# Reading a nanobody interface on SUSD2 through its substitutions

The surface this nanobody covered on human Sushi domain-containing protein 2 (SUSD2) was built mostly from β-strands and the loops adjoining them. It offered a mixture of charged, polar and hydrophobic residues.

Target sequence: RLASAFGDPHFVTFDGTNFTFNGRGEYVLLEAALTDLRVQARAQPGTMSNGTETRGTGLTAVAVQEGNSDVVEVRLANRTGGLEVLLNQEVLSFTEQSWMDLKGMFLSVAAGDRVSIMLASGAGLEVSVQGPFLSVSVLLPEKFLTHTHGLLGTLNNDPTDDFTLHSGRVLPPGTSPQELFLFGANWTVHNASSL

Starting nanobody: EVQLVESGGGLVQPGGSLRLSCAASGFKFRAYRMSWVRQAPGKGLEWIGRIYSGGGWEYNPSLKSLVTISRDNSKNTLYLQMNSLRAEDTATYYCAKGRYRATPSGRLEYTFDYWGQGTTVTVSS

Folding the sequences together gives this model.
């Protein structure tokens, strides 16, 4: 099952719910206790070609860890465009090899602007550049059914509970833009939980 | 061509220590996980452990207290440190490299594709 986040930022949950959340900060995209999978993202305003900030925000970094795997962060490269990959907070170089066999994951880089990560659970993460922001796709195998939380929603074939707060409270379908912002802000990453 | 060359074996007293080396060439060593395997005389292969590209490791639980695996990516060299050696640790020690390949079902499996010639460790008084 696939979920994605792209643009300013627009989210498509695992069960197909669409929403936009223009947060600024770090957020939980996905937590799955089944394998101790955690995916977090940073949202910031972008810079347009004329040097001004975008009106909305978008994703500029994403980080992943599963269980006791290595921690990988993928972020927009500063002045060069493309993507920068960090392994356990250290920048990696792909000038000699386009892939690495890491603890708990397989990492590959294509064309300098697409990063693919396959996790030991069979979960996959693909990150690419889209304008001033990242586009992030997360693919989960069927064993994750009923085991996901975060901005990418619950994976249970029922989109009506995709807006589940950290507390377990579910916001109803047709939730107002103000309540959607509260849902997004509810999944804010605190310093102790940051990857 | 892929080459793996083990060294550092020899005769050692019980309770002694030994460090084995594996020199790697012909592939991008930095990107691969690397493994150590041993074979005692007349016995099957026994996996010792592995070390990933980023330095993470996993050990065979039965050998965990005896071994430490490390790597030096700048020298393309894999190491195995063994301590408190016993007669039953007498074996030929191999380093190994593998790769993922697709199964007929489309899943990926990690299999070893290259082995060194081995280095023999004998633990004897």
């Amino acid at each position: 099952r696939l979920a994605s986040a792209f643009g300013d930022p627009h989210f498509v949950t695992f069960d197909g719910t669409n929403f936009t959340f223009n947060g600024r900060g770090e957020y939980v995209l996905l937590e799955a206790a089944l394998t101790d999978l955690r995916v977090q993202a940073r949202a910031q305003p972008g810079t347009m070609s004329n040097g001004t900030e975008t009106r909305g925000t978008g994703l500029t970094a994403v980080a992943v860890q599963e269980g006791n795997s290595d921690v990988v962060e993928v972020r927009l490269a500063n002045r060069t465009g493309g993507l920068e990959v960090l392994l356990n907070q250290e920048v990696l170089s792909f000038t000699e090899q386009s892939w690495m066999d890491l603890k708990g994951m397989f990492l590959s880089v294509a064309a300098g602007d697409r990063v693919s990560i396959m996790l030991a659970s069979g979960a996959g993460l693909e990150v690419s550049v889209q304008g001033p922001f990242l586009s992030v796709s997360v693919l989960l195998p069927e064993k994750f059914l009923t085991h996901t939380h975060g901005l990418l929603g619950t994976l249970n074939n029922d989109p009506t509970d995709d807006f589940t707060l950290h507390s377990g409270r579910v916001l109803p379908p047709g939730t107002s833009p103000q309540e959607l912002f509260l849902f997004g802000a509810n999944w804010t990453v605190h310093n102790a939980s940051s990857l | 061509e892929v080459q793996l060359v083990e060294s550092g074996g020899g005769l050692v007293q019980p309770g002694g220590s030994l460090r084995l080396s594996c020199a790697a060439s012909g592939f991008k060593f930095r990107a691969y996980r690397m493994s150590w395997v041993r074979q005692a005389p007349g016995k099957g292969l026994e996996w010792i452990g592995r070390i990933y590209s980023g330095g993470g490791w996993e050990y065979n639980p039965s050998l965990k207290s005896l071994v430490t695996i490390s790597r030096d990516n700048s020298k393309n060299t894999l190491y195995l440190q063994m301590n408190s050696l016993r007669a039953e640790d007498t074996a030929t020690y191999y380093c190994a490299k593998g790769r993922y390949r697709a199964t007929p079902s489309g899943r990926l499996e990690y299999t070893f594709d290259y082995w060194g010639q081995g280095t023999t460790v004998t633990v004897s008084s």

All structures and binding outcomes here were computed, and none was measured. Each trial was made on the best design so far, called the reference, and compared with it. Substitutions were always in the binder, and numbering is sequential along each chain rather than following an antibody scheme.

## Trial 1: Ala31→Phe + Gly56→Glu

The first trial put an aromatic ring into CDR1 and an acidic side chain into CDR2. The starting design had no reliable placement on the target, so neither Ala31 nor Gly56 could be assigned contacts.

The binder was now predicted to bind less readily, and the start remained the reference. The variant could not be placed reliably either, which left no structural explanation and no way to divide the loss between the substitutions.

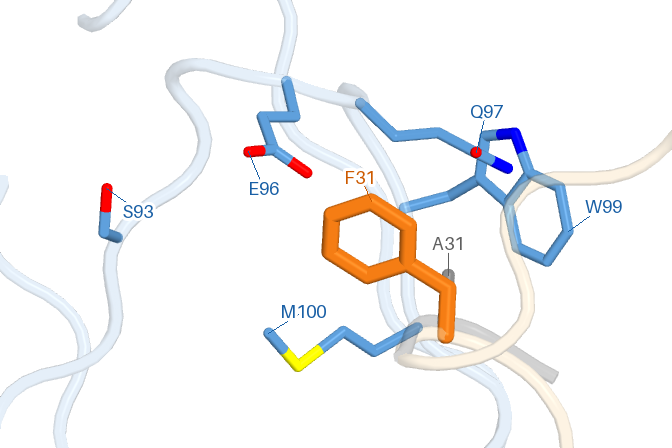
Binder Ala31→Phe, with the old side chain in gray, the new one in orange, and target residues including Glu96, Gln97 and Trp99 in blue. Here and below, any dashes link polar atoms that lie close in one sampled model; the text follows the consensus of the predictions, so the two can differ.

## Trial 2: Tyr52→Asn

In CDR2, the large phenol of Tyr52 gave way to a small amide. The tyrosine's partners in the starting design were unknown.

The substitution left the predicted hold on the target looser and was dropped. Losing an aromatic surface may have mattered, but the binding geometry stayed too uncertain to show it.

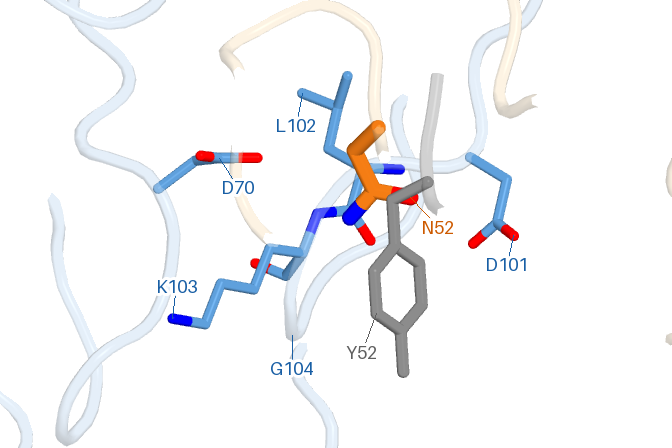
Binder Tyr52→Asn, shown with target Asp101, Leu102 and Lys103.

## Trial 3: Gly56→Ser + Ala102→Tyr

This pair added a small hydroxyl side chain to CDR2 and an aromatic one to CDR3. Again, the reference supplied no trustworthy contacts for the old residues.

The predicted result was a large improvement, and the variant became the reference. The binder now had a well-defined position, in which Ser56 hydrogen-bonded to target Asp70 and rested against target Lys103. Binder Tyr102 made no persistent contact.

A serine hydroxyl is a good donor for a carboxylate, and replacing glycine can also restrain a loop. That made Ser56 the easier explanation, although neither substitution was tested alone and the tyrosine may have helped shape CDR3.

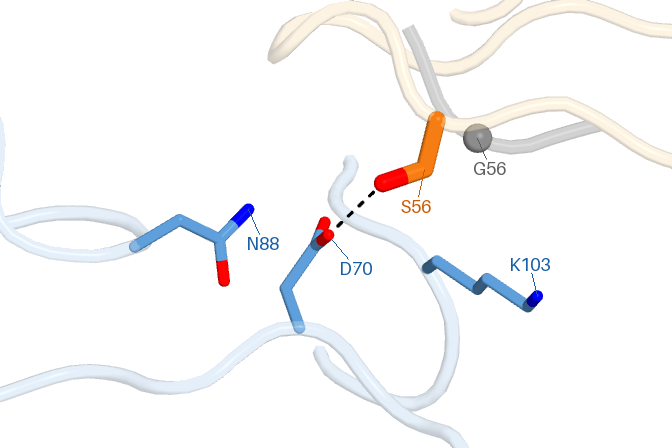
Binder Gly56→Ser, shown with target Asp70, Asn88 and Lys103.

## Trial 4: Ala31→Phe + Arg107→Ser

Binder Ala31 lay against target Gln97 and Trp99, and its backbone hydrogen-bonded to the backbone of target Asp101. Binder Arg107, in CDR3, had no regular partner on the target.

With phenylalanine and serine in their places, the variant was computed to bind far less strongly than the reference and was discarded. It no longer had a dependable binding position. A plausible reading was that a bulky ring at position 31 obstructed the close backbone approach, though the serine could also have contributed.

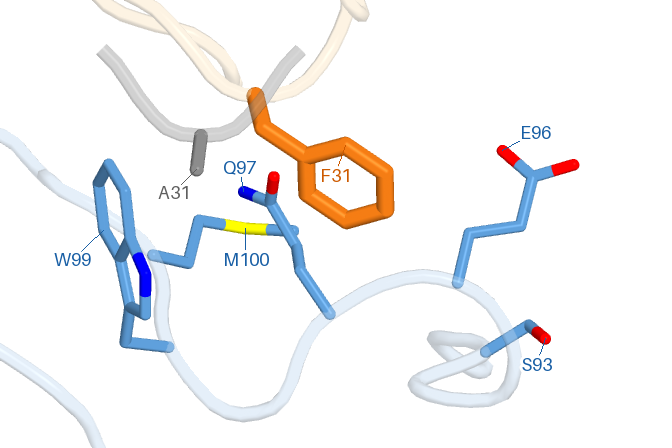
Binder Ala31→Phe, shown with target Gln97, Trp99 and Met100.

## Trial 5: Ser53→Trp

Ser53 in CDR2 touched target Met100 and Asp101 and shared a main-chain hydrogen bond with the latter. It was replaced with tryptophan, the largest side chain available.

The binder was now expected to bind much less readily, so serine stayed. No clear arrangement of the complex emerged. Backbone hydrogen bonds require two chains to come close, and there was probably no room for an indole at that distance.

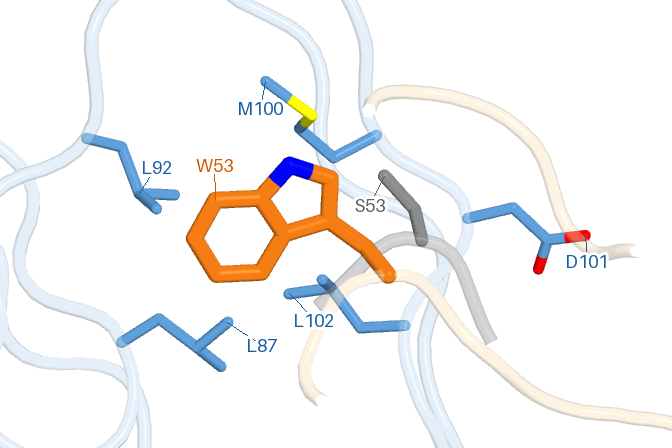
Binder Ser53→Trp, shown with target Leu87, Met100 and Asp101.

## Trial 6: Arg30→Asp + Tyr102→Ala

One substitution reversed the charge of CDR1 Arg30, which formed a salt bridge with target Glu96 and leaned on target Gln97. The other returned binder Tyr102, then without a lasting contact, to alanine.

Together they left the modelled hold far looser, and neither was kept. The variant's contacts could not be resolved. An aspartate near target Glu96 would be expected to turn attraction into repulsion, but removing the tyrosine might also have undone part of the gain from trial 3.

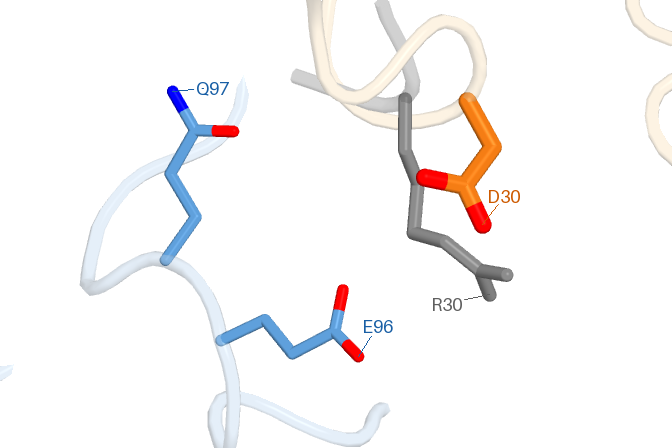
Binder Arg30→Asp, shown with target Glu96 and Gln97.

## Trial 7: Ser53→Trp + Arg107→Ser

Tryptophan again replaced Ser53, the neighbour of target Met100 and Asp101. This time binder Arg107, which did not consistently reach the target, was also shortened to serine.

The prediction was a large regression, and the reference stood. The binder again lacked a credible placement. Since Ser53→Trp had caused a large loss alone, it was enough to account for this one, and the serine at 107 did not rescue it.

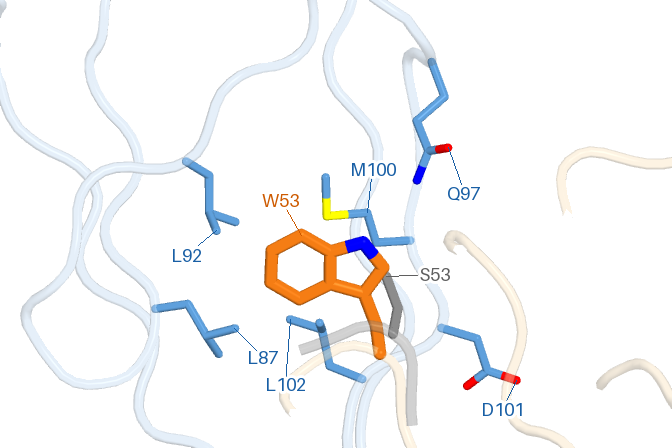
Binder Ser53→Trp, shown with target Gln97, Met100, Asp101 and Leu102.

## Trial 8: Ala31→Asn + Arg107→Thr

Ala31, beside target Gln97 and Trp99 and backbone-bonded to target Asp101, became a compact amide. Binder Arg107, still without a stable partner, became threonine.

The variant was predicted to bind slightly more strongly than the reference, and both substitutions were carried forward. Asn31 preserved the contact with target Trp99 and the backbone bond, while Thr107 made no consistent contact. Asparagine was apparently small enough to fit, but no added interaction explained the modest gain.

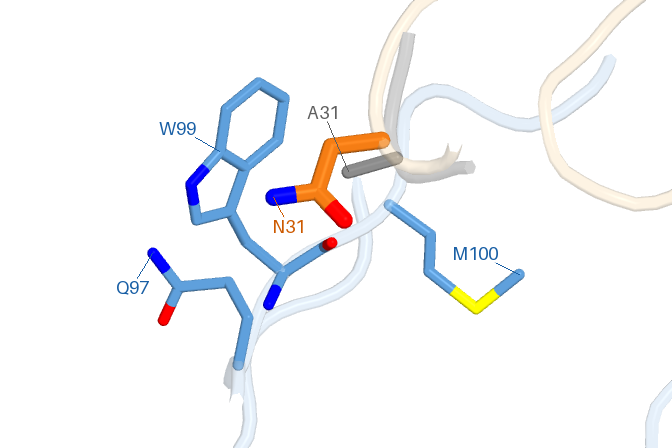
Binder Ala31→Asn, shown with target Gln97, Trp99 and Met100.

## Trial 9: Asn31→Leu

Asn31 sat against target Trp99 and paired with the main chain of target Asp101. Leucine offered a similarly branched shape, somewhat larger and entirely nonpolar.

The binder was now predicted to bind far less readily, and asparagine was retained. The complex lost its defined geometry. Since alanine had been accommodated here, a lack of polarity seemed a weaker explanation than leucine's extra bulk. A nearby tryptophan does not guarantee space for a hydrophobic partner.

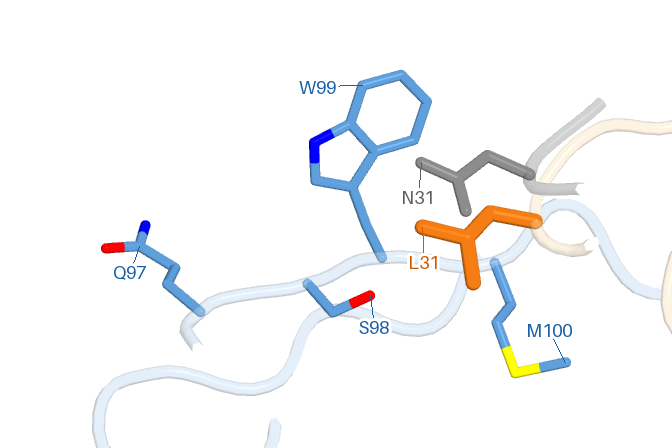
Binder Asn31→Leu, shown with target Gln97, Ser98 and Trp99.

## Trial 10: Tyr52→His

In the reference, binder Tyr52 lay along target Leu102 and Lys103. Histidine kept an aromatic ring there, but a smaller and more polar one.

The substitution left the computed hold much looser and was rejected. There was no reliable complex from which to read new contacts. Together with the loss on Tyr52→Asn, the result suggested that this site needed a broad ring to cover the target leucine and the hydrocarbon part of the lysine.

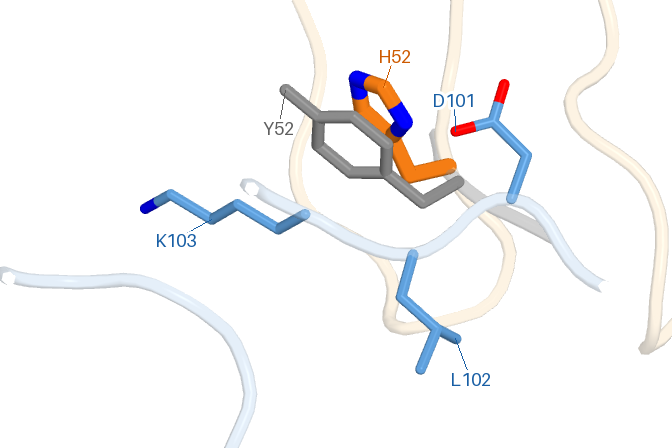
Binder Tyr52→His, shown with target Asp101, Leu102 and Lys103.

## Trial 11: Arg33→Ala

Arg33 in CDR1 pressed against target Asp101 and formed a salt bridge with it. Alanine removed the charge and most of the side chain.

The predicted outcome was a large improvement, making this variant the reference. Ala33 hydrogen-bonded to target Asp101 through its backbone. Elsewhere, binder Tyr52 and Tyr100 gained contact with that same aspartate, and the backbone of binder Trp57 gained a hydrogen bond to target Lys103.

The arginine had probably acted as a spacer, keeping the surrounding loops from closing in. A salt bridge can look valuable in isolation while costing more in overall fit than it provides.

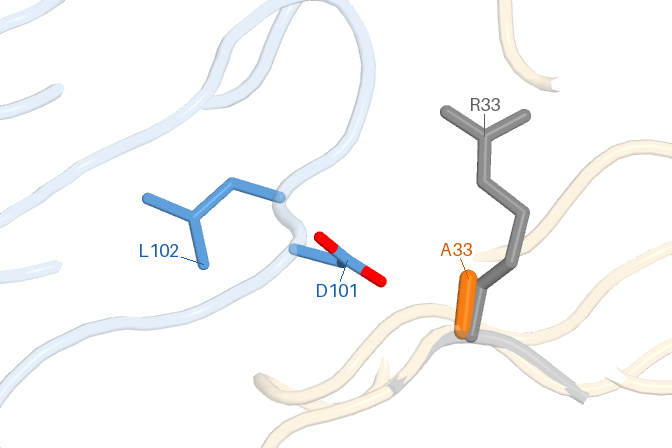
Binder Arg33→Ala, shown with target Asp101 and Leu102.

## Trial 12: Ala33→His + Leu108→Phe

Rings were introduced at two binder positions. Ala33 had its backbone bond to target Asp101. Leu108, in CDR3, nestled against target Met118, Leu119 and Ala120, with a main-chain hydrogen bond to that alanine.

The variant was computed to bind much less strongly than the reference and was set aside. Its position on the target was uncertain. Histidine may have restored the crowding at position 33, or phenylalanine may have fitted poorly where leucine had been; the pair could not separate these effects.

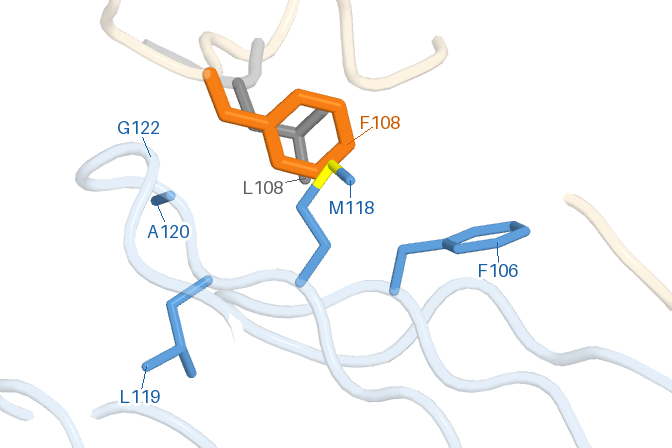
Binder Leu108→Phe, shown with target Phe106, Met118, Leu119 and Ala120.

## Trial 13: Tyr32→Trp + Tyr100→Leu

Both substitutions replaced tyrosines. Tyr32 in CDR1 touched target Trp99. Tyr100 in CDR3 lay against target Asp101, Met105 and Phe106 and hydrogen-bonded to the backbone of target Leu102 and Gly104.

The binder was now expected to bind far less readily, and both tyrosines stayed. Trp32 still met target Trp99, but Leu100 only grazed the residues the tyrosine had covered and lacked its hydrogen bonds. Binder Trp57 lost its bond to target Lys103, and binder Tyr110 lost both its bond and its packing with target Asp101. New contacts from binder Ala33 to target Asp101 and binder Thr107 to target Ser121 did not compensate.

This pattern pointed toward position 100, where leucine had neither the reach nor the hydroxyl of tyrosine, although a cost from Trp32 could not be excluded.

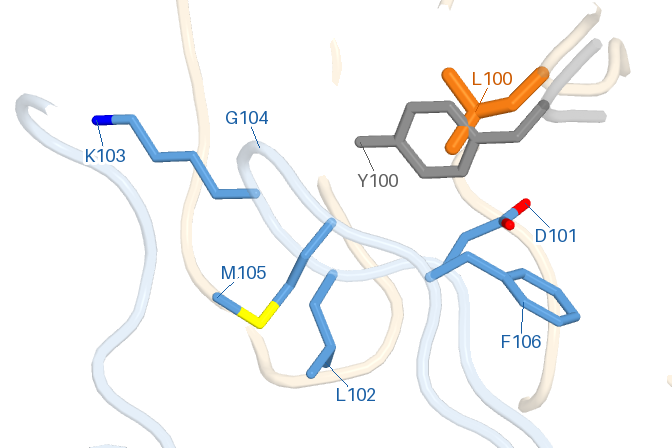
Binder Tyr100→Leu, shown with the target stretch from Asp101 to Phe106.

## Trial 14: Asn31→Phe + Leu108→Lys

In this reference, Asn31 hydrogen-bonded to target Gln97 as well as touching target Trp99 and pairing with the backbone of target Asp101. It became phenylalanine, while binder Leu108, seated on target Met118, Leu119 and Ala120, became lysine.

The pair left the predicted hold far looser and was not adopted. No convincing binding position remained. Bulk at position 31 was again a likely cause, but placing a charge on a hydrophobic patch could have been costly too.

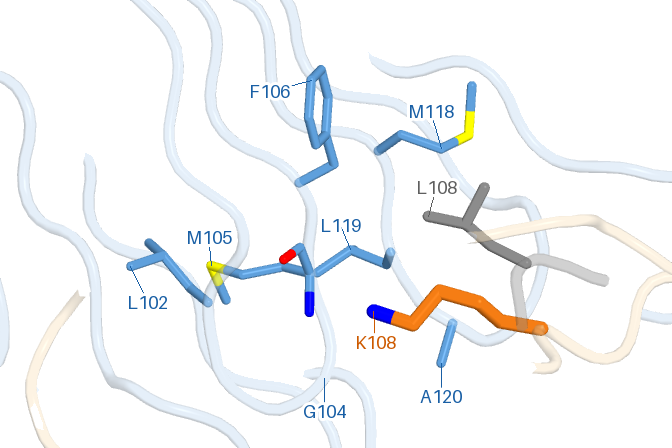
Binder Leu108→Lys, shown with target Phe106, Met118, Leu119 and Ala120.

## Ala31→Asn + Arg33→Ala + Gly56→Ser + Ala102→Tyr + Arg107→Thr

The best design overall came from trial 11. It carried these five substitutions and was predicted to bind far better than the start, with a well-defined interface.

Final nanobody: EVQLVESGGGLVQPGGSLRLSCAASGFKFRNYAMSWVRQAPGKGLEWIGRIYSGGSWEYNPSLKSLVTISRDNSKNTLYLQMNSLRAEDTATYYCAKGRYRYTPSGTLEYTFDYWGQGTTVTVSS

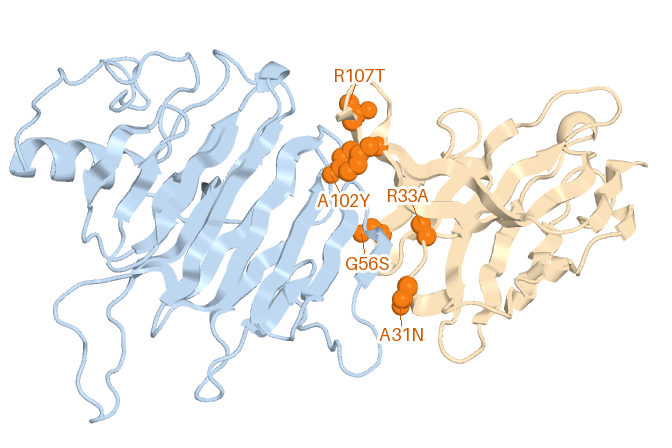
The whole final complex, with the target in pale blue, the binder in pale orange, and side chains that differ from the start as orange spheres.

## What this target wanted from a binder

The predictions favored a close fit around target Asp101, which all three CDRs approached. Binder positions 31, 33 and 53 bonded to it through their backbones and did best with compact side chains: asparagine or alanine at 31, alanine at 33 and serine at 53.

Around that core, they favored binder tyrosines at 52, against target Leu102 and Lys103, and at 100, where ring packing combined with hydrogen bonds to the target backbone. The best design also placed Ser56 by target Asp70, Leu108 and Tyr102 by target Met118, Tyr32 on target Trp99 and Tyr110 on target Asp101, though their individual contributions were not isolated.

The clearest things to avoid, by these predictions, were bulk at binder positions 31, 33 and 53, even when it supplied a salt bridge, and smaller polar residues at 52. Paired substitutions also argued, less directly, against aspartate at 30, leucine at 100, and phenylalanine or lysine at 108.